Reshaping a nanobody against a PIN domain protein

The target is a putative nucleic acid-binding protein from Electrothrix, shown here as what may be just its PIN domain: MIFFDTNVLVYAAITQDVNKQKISDRLIEEAVRDGTMTLSPLVISEFVFVLSKLKISRELIEAALALYEPFAKNAIEPSMVFEAAALCNDLGRGKSINDAVHLKFAEQYCRKIVTFDSDFKMFKKYSDCHIEILSV

The starting binder is a nanobody: QVQLVESGGGLVQAGGSLRLSCAASGIDENINFMGWYRQAPGKERELVAGIFTFVGSTYYADSVKGRFTISRDNAKNTVYLQMNSLKPEDTAVYYCAASYLGSLIVTYWGQGTQVTVSS

Co-folded model of the target and the binder:
């Protein structure tokens, strides 16, 4: 099972960077075909927020959610959030709370995390999940 | 070269039905979303219905839920839009569209087919 960070979905959805879009499209298609894609409710919330800020129409947002809904079936448990907060405190990085929640969610359900966010490098030492930071 | 060719448009009375077809040729294997947009005079083009081919998920705009059904014949690379209980406000040019799975940007457009619903 592979956890997809929000930025991968956004790069696939709209053309901000052609090369990042190509990589994102390929990884998403492979994971959807293999049934290995895992998303959290927080990823879905962040995705909708980004698309809304970009003024993407309601219809297009709803179509994208129809694609991703089957892969976002697990809840974020309160313990994941408290553990994420403790990790942020230990690292002195309170601003990284959402990324730490992604990490704790992925640890429960996944073996791998894919993201473009290089800030995930700081988590590699604190998790058994393989963190793949994508580059072009 | 990818081409999307729509057919099945026409004039119909309110309450009637039409079936649109979109035959795709030269399809890139990475095209995994197909859908229908429509554009009424003076309005922006809007997504009406879509299908994600190998997932099987579908989308319908609220204005057409329960009246329109999208389906696909994978062997023919053809997408159908069954339009029932048609209303005058369904009058528009209907466009077939194709894109990559996670993309919101349409990669290929058809030429459009006119649907006119008289009261």
């Amino acid at each position: 099972m592979i956890f997809f960070d929000t930025n991968v979905l956004v790069y696939a959805a709209i053309t901000q960077d052609v090369n990042k879009q190509k990589i994102s499209d390929r990884l998403i298609e492979e994971a959807v075909r293999d049934g290995t894609m895992t998303l959290s409710p927080l990823v879905i919330s962040e995705f909708v927020f980004v698309l809304s800020k970009l003024k993407i129409s309601r219809e297009l947002i709803e179509a994208a959610l129809a694609l991703y809904e089957p892969f976002a079936k697990n809840a974020i448990e309160p313990s994941m959030v408290f553990e994420a907060a403790a990790l942020c405190n230990d690292l002195g990085r309170g601003k990284s709370i959402n990324d730490a929640v992604h990490l704790k969610f992925a640890e429960q359900y996944c073996r791998k995390i894919v993201t473009f966010d290089s800030d995930f490098k700081m988590f590699k030492k604190y998790s058994d999940c393989h963190i793949e930071i994508l580059s072009v | 070269q990818v081409q999307l060719v729509e057919s099945g448009g026409g004039l119909v009375q309110a309450g009637g039905s039409l079936r649109l077809s979109c035959a795709a040729s030269g399809i890139d294997e990475n095209i995994n979303f197909m859908g229908w947009y429509r554009q009424a005079p003076g309005k922006e083009r809007e997504l009406v219905a879509g299908i994600f081919t190998f997932v099987g998920s579908t989308y319908y705009a609220d204005s057409v839920k329960g009246r329109f059904t999208i389906s696909r014949d994978n062997a023919k690379n053809t997408v159908y839009l069954q339009m029932n209980s048609l209303k005058p406000e369904d009058t528009a040019v209907y466009y077939c569209a194709a894109s990559y799975l996670g993309s919101l940007i349409v990669t290929y457009w058809g030429q459009g087919t006119q649907v006119t619903v008289s009261s």

The site is mostly helical, with exposed hydrophobic side chains among acidic ones. The binder's CDR2 loop lies along the target's Glu29, Val32 and Arg33 and the stretch from Glu59 to Leu67, while CDR3 reaches toward the target's Ala13, Ile14 and Leu51. Residues are numbered sequentially along each chain, without an antibody numbering scheme.

All structures and binding effects here are computed, and none is measured. Each trial alters the binder and is compared with the working design, the best one so far.

The first trial, p.Asn32His + p.Phe54Leu + p.Gly102Thr, is predicted to be neutral. His32 keeps the hydrogen bond to the target's Glu29, while Leu54 loses contact with that residue. Thr102 touches the target's Ala12 and Ile28 and hydrogen-bonds to Asp25. The added contacts bring no net benefit, and the starting sequence remains the working design.

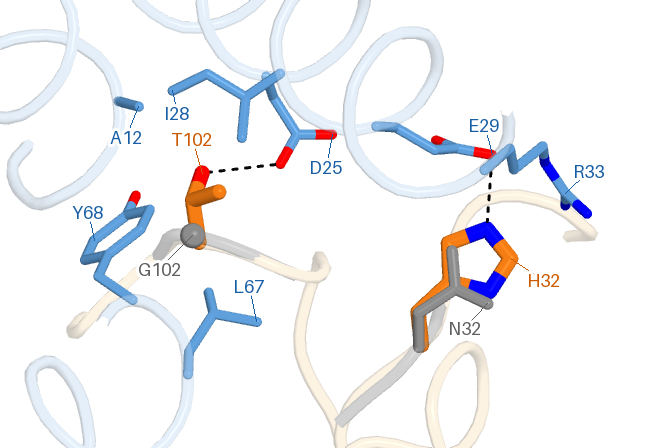
The substitutions p.Gly102Thr and p.Asn32His near the target's Ala12, Asp25, Ile28 and Glu29, with old side chains in gray, new ones in orange and target residues in blue. These views use one predicted model apiece and draw its polar contacts as dashes; the description keeps to bonds found in a majority of the models.

With p.Asn32Asp + p.Leu101Ile + p.Ile105Tyr, predicted affinity stays about level. Asp32 gives up the hydrogen bond to the target's Glu29, understandably for two acids. Ile101 adds contact with the target's Ile28, and Tyr105 hydrogen-bonds to the backbone of its Thr15. Gains and losses may cancel, and none of the three is kept.

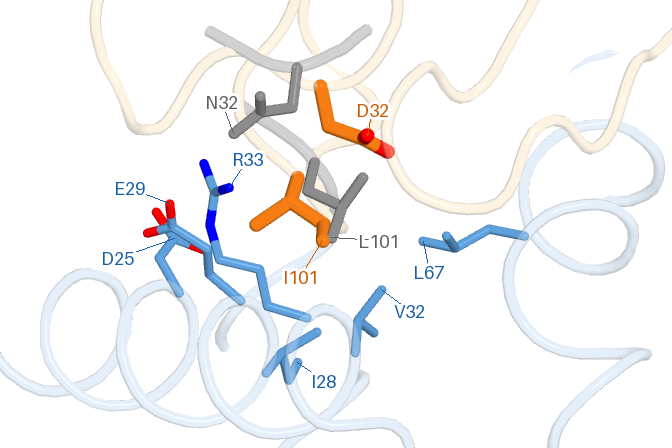
The substitutions p.Leu101Ile and p.Asn32Asp with the target's Ile28, Glu29, Val32 and Leu67.

Next, p.Tyr59Leu brings a large predicted loss. The binder's tyrosine lies against the target's Glu59, Glu62 and Ala63, and with leucine the complex cannot be modelled reliably. A broad ring with a polar tip probably suits this acidic surface better than a branched hydrocarbon.

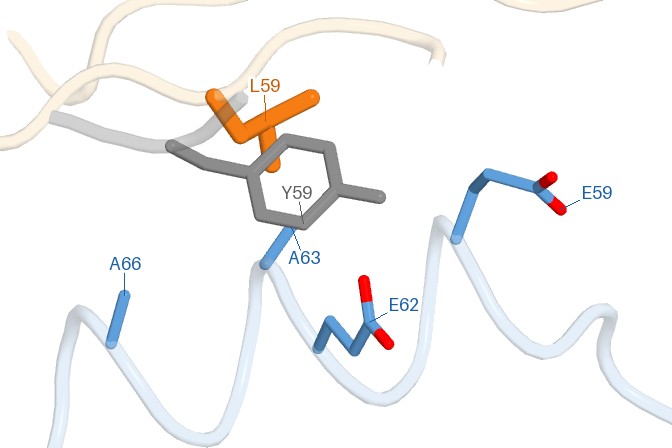
The substitution p.Tyr59Leu beside the target's Glu59, Glu62 and Ala63.

The combination p.Phe54Ile + p.Leu101Phe + p.Ser103Met ranks lower. Ile54 lacks the old contact with the target's Val32, but Phe101 extends to its Ile28 and Tyr68, and Met103 reaches Ala63. The extra packing does not explain the decline, and no one substitution can be blamed.

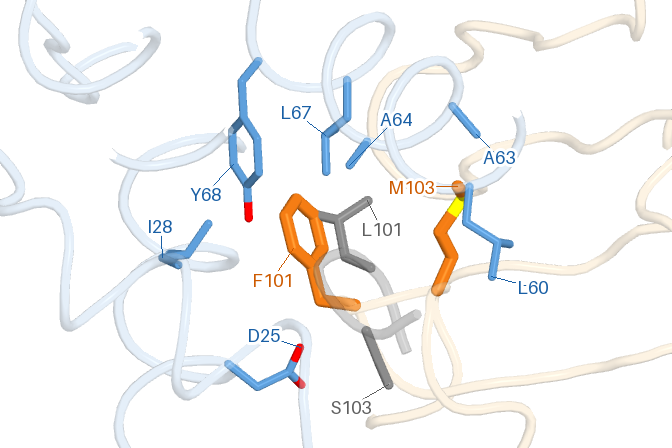
The substitutions p.Leu101Phe and p.Ser103Met among the target's Ile28, Ala63, Leu67 and Tyr68.

With p.Tyr100Arg, predicted affinity rises. Tyrosine only grazes the target's Asp25, whereas arginine forms a salt bridge with it and rests against the target's Gln21. A long, positively charged side chain appears to put an underused acid to work. Arg100 enters the working design.

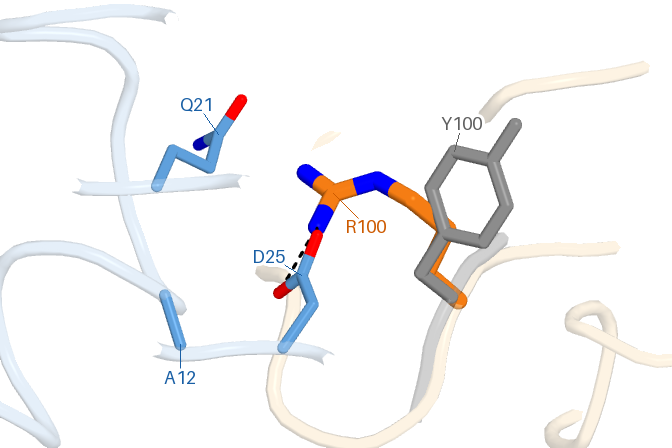
The substitution p.Tyr100Arg near the target's Ala12, Gln21 and Asp25.

On this background, p.Gly102Thr makes the modelled interaction much weaker. Threonine again meets the target's Ala12, Ile28 and Asp25, but the binder's Leu47 loses the target's Glu59 and Leu60, and the binder's Phe54 loses Val32. Making room for a side chain may shift the whole nanobody. The same substitution was tolerated in the first trial, so its cost seems to depend on context.

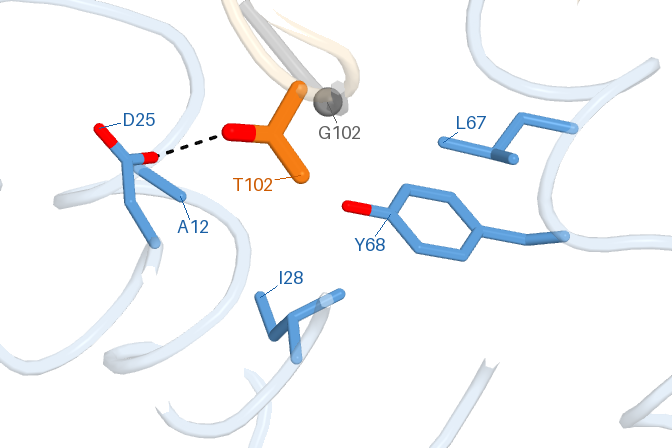
The substitution p.Gly102Thr with the target's Ala12, Asp25 and Ile28.

The substitution p.Phe52Ile is predicted to be strongly deleterious. Phenylalanine covers the target's Ala66 and Leu67, while isoleucine only brushes Val32 and Leu67. The binder's Leu47 and Tyr59 lose contacts too, suggesting that the ring helps seat this whole face.

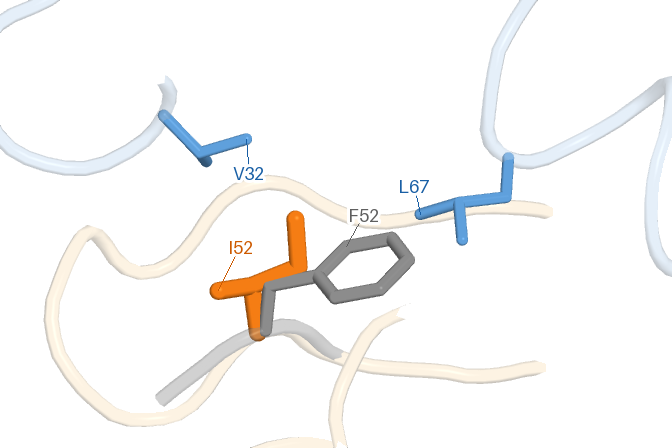
The substitution p.Phe52Ile near the target's Val32 and Leu67, with the old binder laid onto the new pose.

For p.Leu104Val, predicted affinity falls. Valine preserves the backbone hydrogen bond to the target's Ala13 and the contacts with Ile56 and Leu60, but no longer reaches Leu51. The binder's Leu47 and Tyr59 also lose some packing. Leucine's extra length is probably needed to fill this hydrophobic pocket.

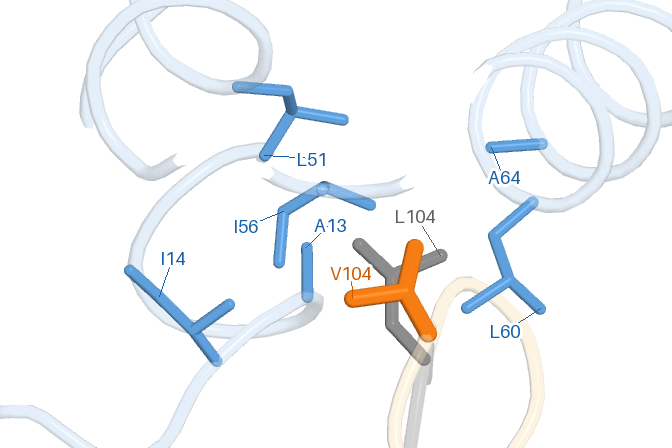
The substitution p.Leu104Val among the target's Ala13, Leu51, Ile56 and Leu60.

Next door, p.Ile105Asn ranks about the same and is not adopted. Isoleucine rests on the target's Ile14 and Thr15, which asparagine hardly meets, so that packing seems to contribute little. The binder's Leu47 again loses its contacts, a hint that their loss alone does not account for the earlier declines.

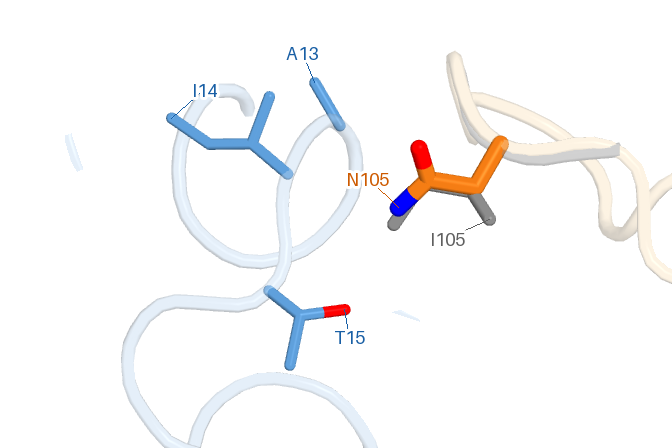
The substitution p.Ile105Asn beside the target's Ala13, Ile14 and Thr15.

Predicted affinity drops sharply with p.Leu101Arg. Leucine sits against the target's Glu29, Val32 and Leu67, and the arginine variant yields no dependable model of the complex. Despite the nearby acids, this spot is largely hydrophobic, and burying a charge there is likely to be costly.

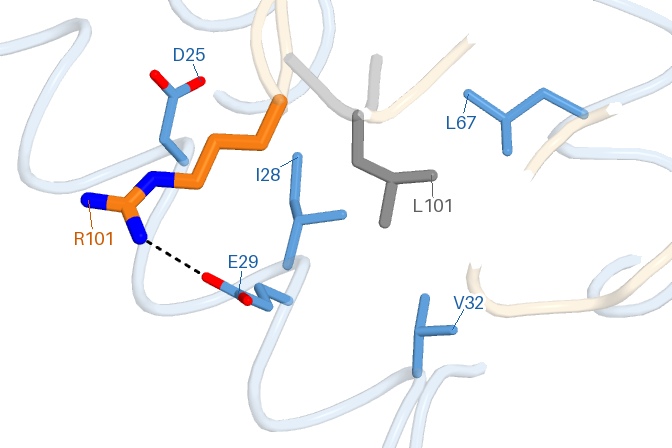
The substitution p.Leu101Arg with the target's Asp25, Glu29, Val32 and Leu67.

Tried alone, p.Phe54Leu gives a predicted gain and joins the working design. Both side chains touch the target's Val32 and Arg33, so the contacts do not explain the improvement. Its presence in the neutral first trial shows how a combination can hide a useful substitution.

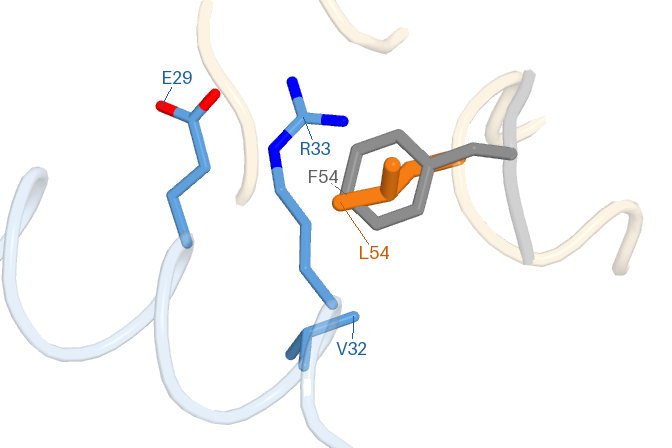
The substitution p.Phe54Leu near the target's Glu29, Val32 and Arg33.

The trial p.Ser57Gly + p.Arg100Phe + p.Gly102Pro ranks far lower, and its binding pose is too uncertain to interpret. Phenylalanine cannot reproduce arginine's salt bridge to the target's Asp25, proline restricts a formerly flexible backbone, and glycine may loosen CDR2. Any of these could contribute.

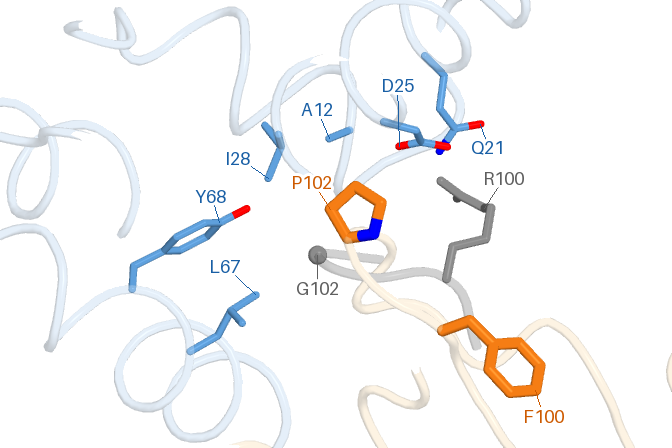
The substitutions p.Gly102Pro and p.Arg100Phe near the target's Ala12, Gln21 and Asp25.

With p.Ser103Asp, the modelled interaction gets weaker. Like serine, aspartate makes only glancing contact near the target's Ala12 and Ala13. However, the binder's Arg100 loses its hydrogen bond to the target's Ala12 backbone and its packing against Gln21, and the binder's Ile105 leaves Ile14. The new residue seems to disturb its neighbors in the loop.

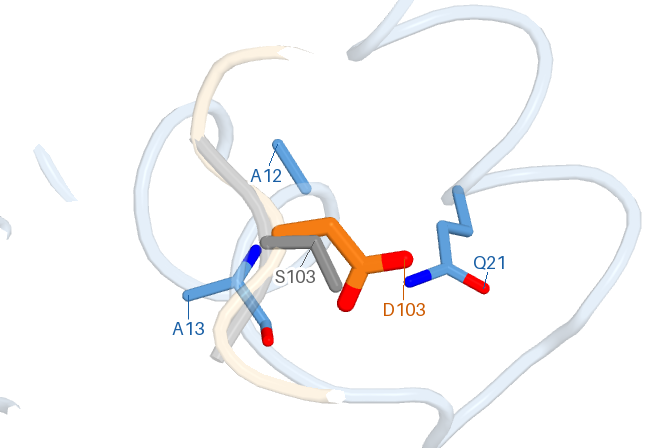
The substitution p.Ser103Asp beside the target's Ala12, Ala13 and Gln21.

Together, p.Phe52Tyr + p.Val55Ile + p.Ile105Gln are predicted to be beneficial. Tyr52 retains the ring's packing and adds a hydrogen bond to the backbone of the target's Ala63. Gln105 trades contact with the target's Ile14 for a hydrogen bond to Thr15, while Ile55 stays as peripheral as valine. The binder's Leu101 gains the target's Ile28, although two CDR2 residues, Leu54 and Tyr59, give up some contact. The new hydrogen bonds are plausible contributors, but neither is tested alone. All three substitutions are carried forward.

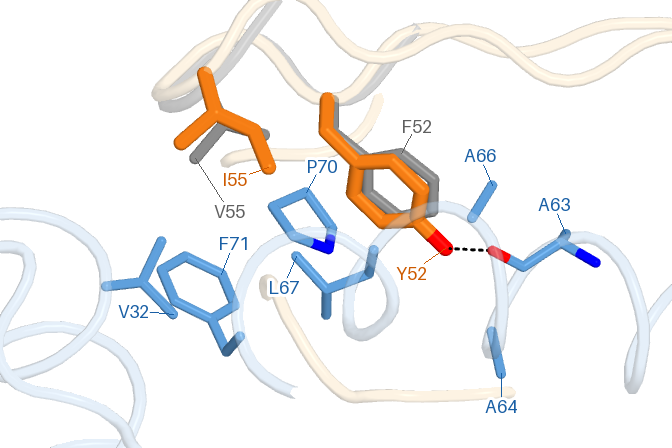
The substitutions p.Phe52Tyr and p.Val55Ile with the target's Val32, Ala63, Ala66, Leu67 and Phe71.

The substitution p.Gly102Tyr produces a predicted loss. The ring spreads over the target's Asp25, Ile28, Glu29 and Leu67, far more than glycine touches. Meanwhile, the binder's Arg100 loses its packing against the target's Gln21 and Asp25, and the binder's Tyr52 loses Ala66. The new contacts apparently displace more valuable ones.

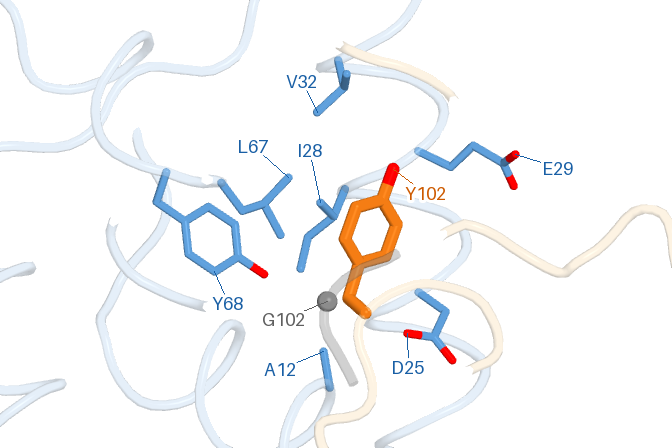
The substitution p.Gly102Tyr among the target's Asp25, Ile28, Glu29 and Leu67.

Predicted affinity falls steeply with p.Arg100Lys + p.Leu101Val + p.Gly102Phe. Lysine keeps the positive charge but forms no lasting contact, and valine retreats from the target's Ile28, Val32 and Leu67. Phe102 occupies much the same surface as tyrosine did, while the binder's Leu104 loses the target's Ile56 and Leu60. Much of the CDR3 interface comes apart, though the causes cannot be separated.

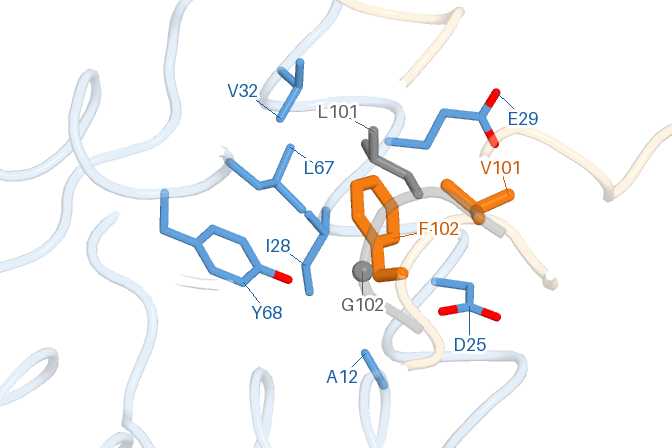
The substitutions p.Gly102Phe and p.Leu101Val near the target's Asp25, Ile28, Val32 and Leu67.

The set p.Ile55Tyr + p.Gly102Asn + p.Leu104Tyr is predicted to be highly deleterious, leaving no trustworthy placement of the binder. Tyrosine may be too large and polar for the pocket that leucine fills between the target's Leu51, Ile56 and Leu60, but the other substitutions could also be responsible.

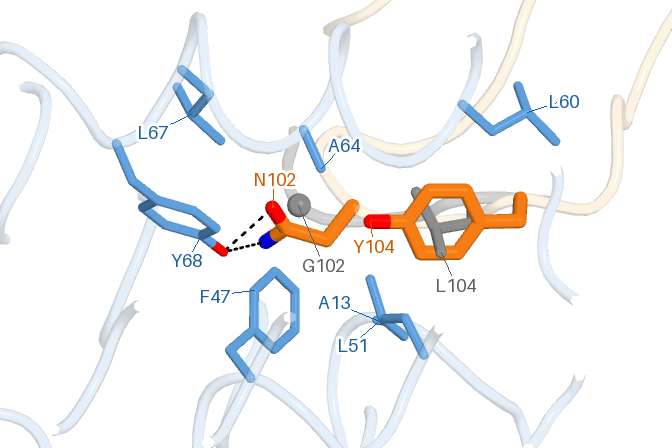
The substitutions p.Leu104Tyr and p.Gly102Asn with the target's Ala13, Leu51, Leu60 and Leu67.

With p.Ser103Trp, the design ranks much lower. Tryptophan reaches the target's Thr15 and Gln21, beyond serine's light contacts, and the binder's Arg100 loses its packing against Gln21. As with aspartate, a larger residue here may interfere with the arginine, although that small change hardly explains the size of the drop.

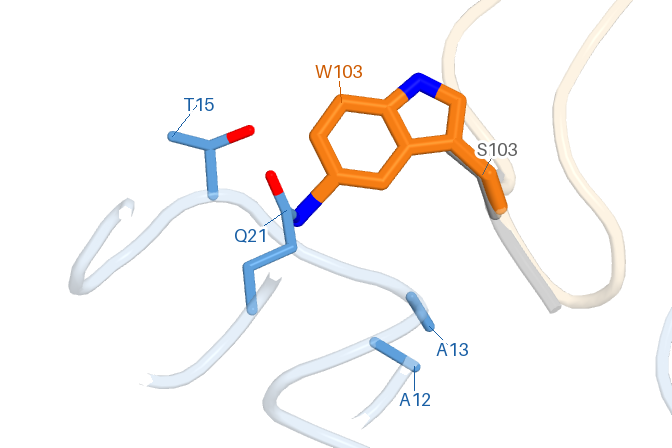
The substitution p.Ser103Trp near the target's Ala13, Thr15 and Gln21.

The best design overall carries p.Phe52Tyr + p.Phe54Leu + p.Val55Ile + p.Tyr100Arg + p.Ile105Gln. It ranks far higher than the start, with a confidently predicted interface: QVQLVESGGGLVQAGGSLRLSCAASGIDENINFMGWYRQAPGKERELVAGIYTLIGSTYYADSVKGRFTISRDNAKNTVYLQMNSLKPEDTAVYYCAASRLGSLQVTYWGQGTQVTVSS

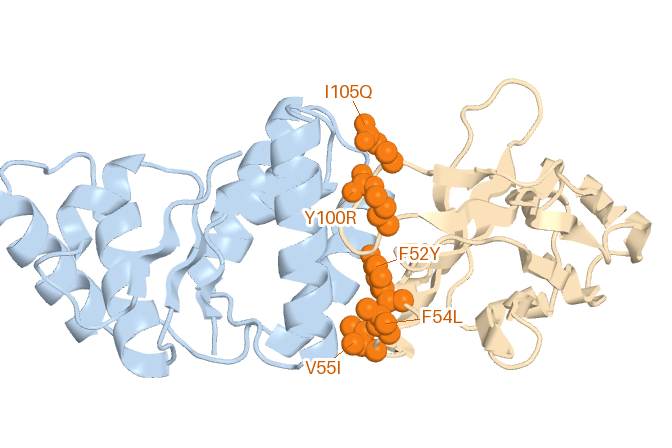
The final complex, with the target in pale blue, the binder in pale orange and side chains that differ from the start as orange spheres.

Against this target, the predictions favor a CDR3 that combines a salt bridge with well-fitted hydrophobic side chains. Arginine at binder position 100 pairs with the target's Asp25 and hydrogen-bonds to its Gln21 and Ala12 backbone. Leucine at binder position 101 covers the target's Ile28, Val32 and Leu67, and leucine at 104 fills the pocket around the target's Leu51, Ile56 and Leu60. Between them, the binder's Gly102 and Ser103 are best left small. Binder position 105 is more tolerant and can offer a hydrogen bond to the target's Thr15.

Around CDR2, the predictions favor an aromatic ring at binder position 52 over the target's Ala63, Ala66 and Leu67, leucine at 54 beside the target's Arg33, and tyrosine at 59 against its Glu59 and Glu62. They argue against replacing either ring with a branched aliphatic side chain, putting arginine at 101, shortening the side chain at 104, or adding bulk at 102 and 103, where new contacts tend to come at the expense of existing ones.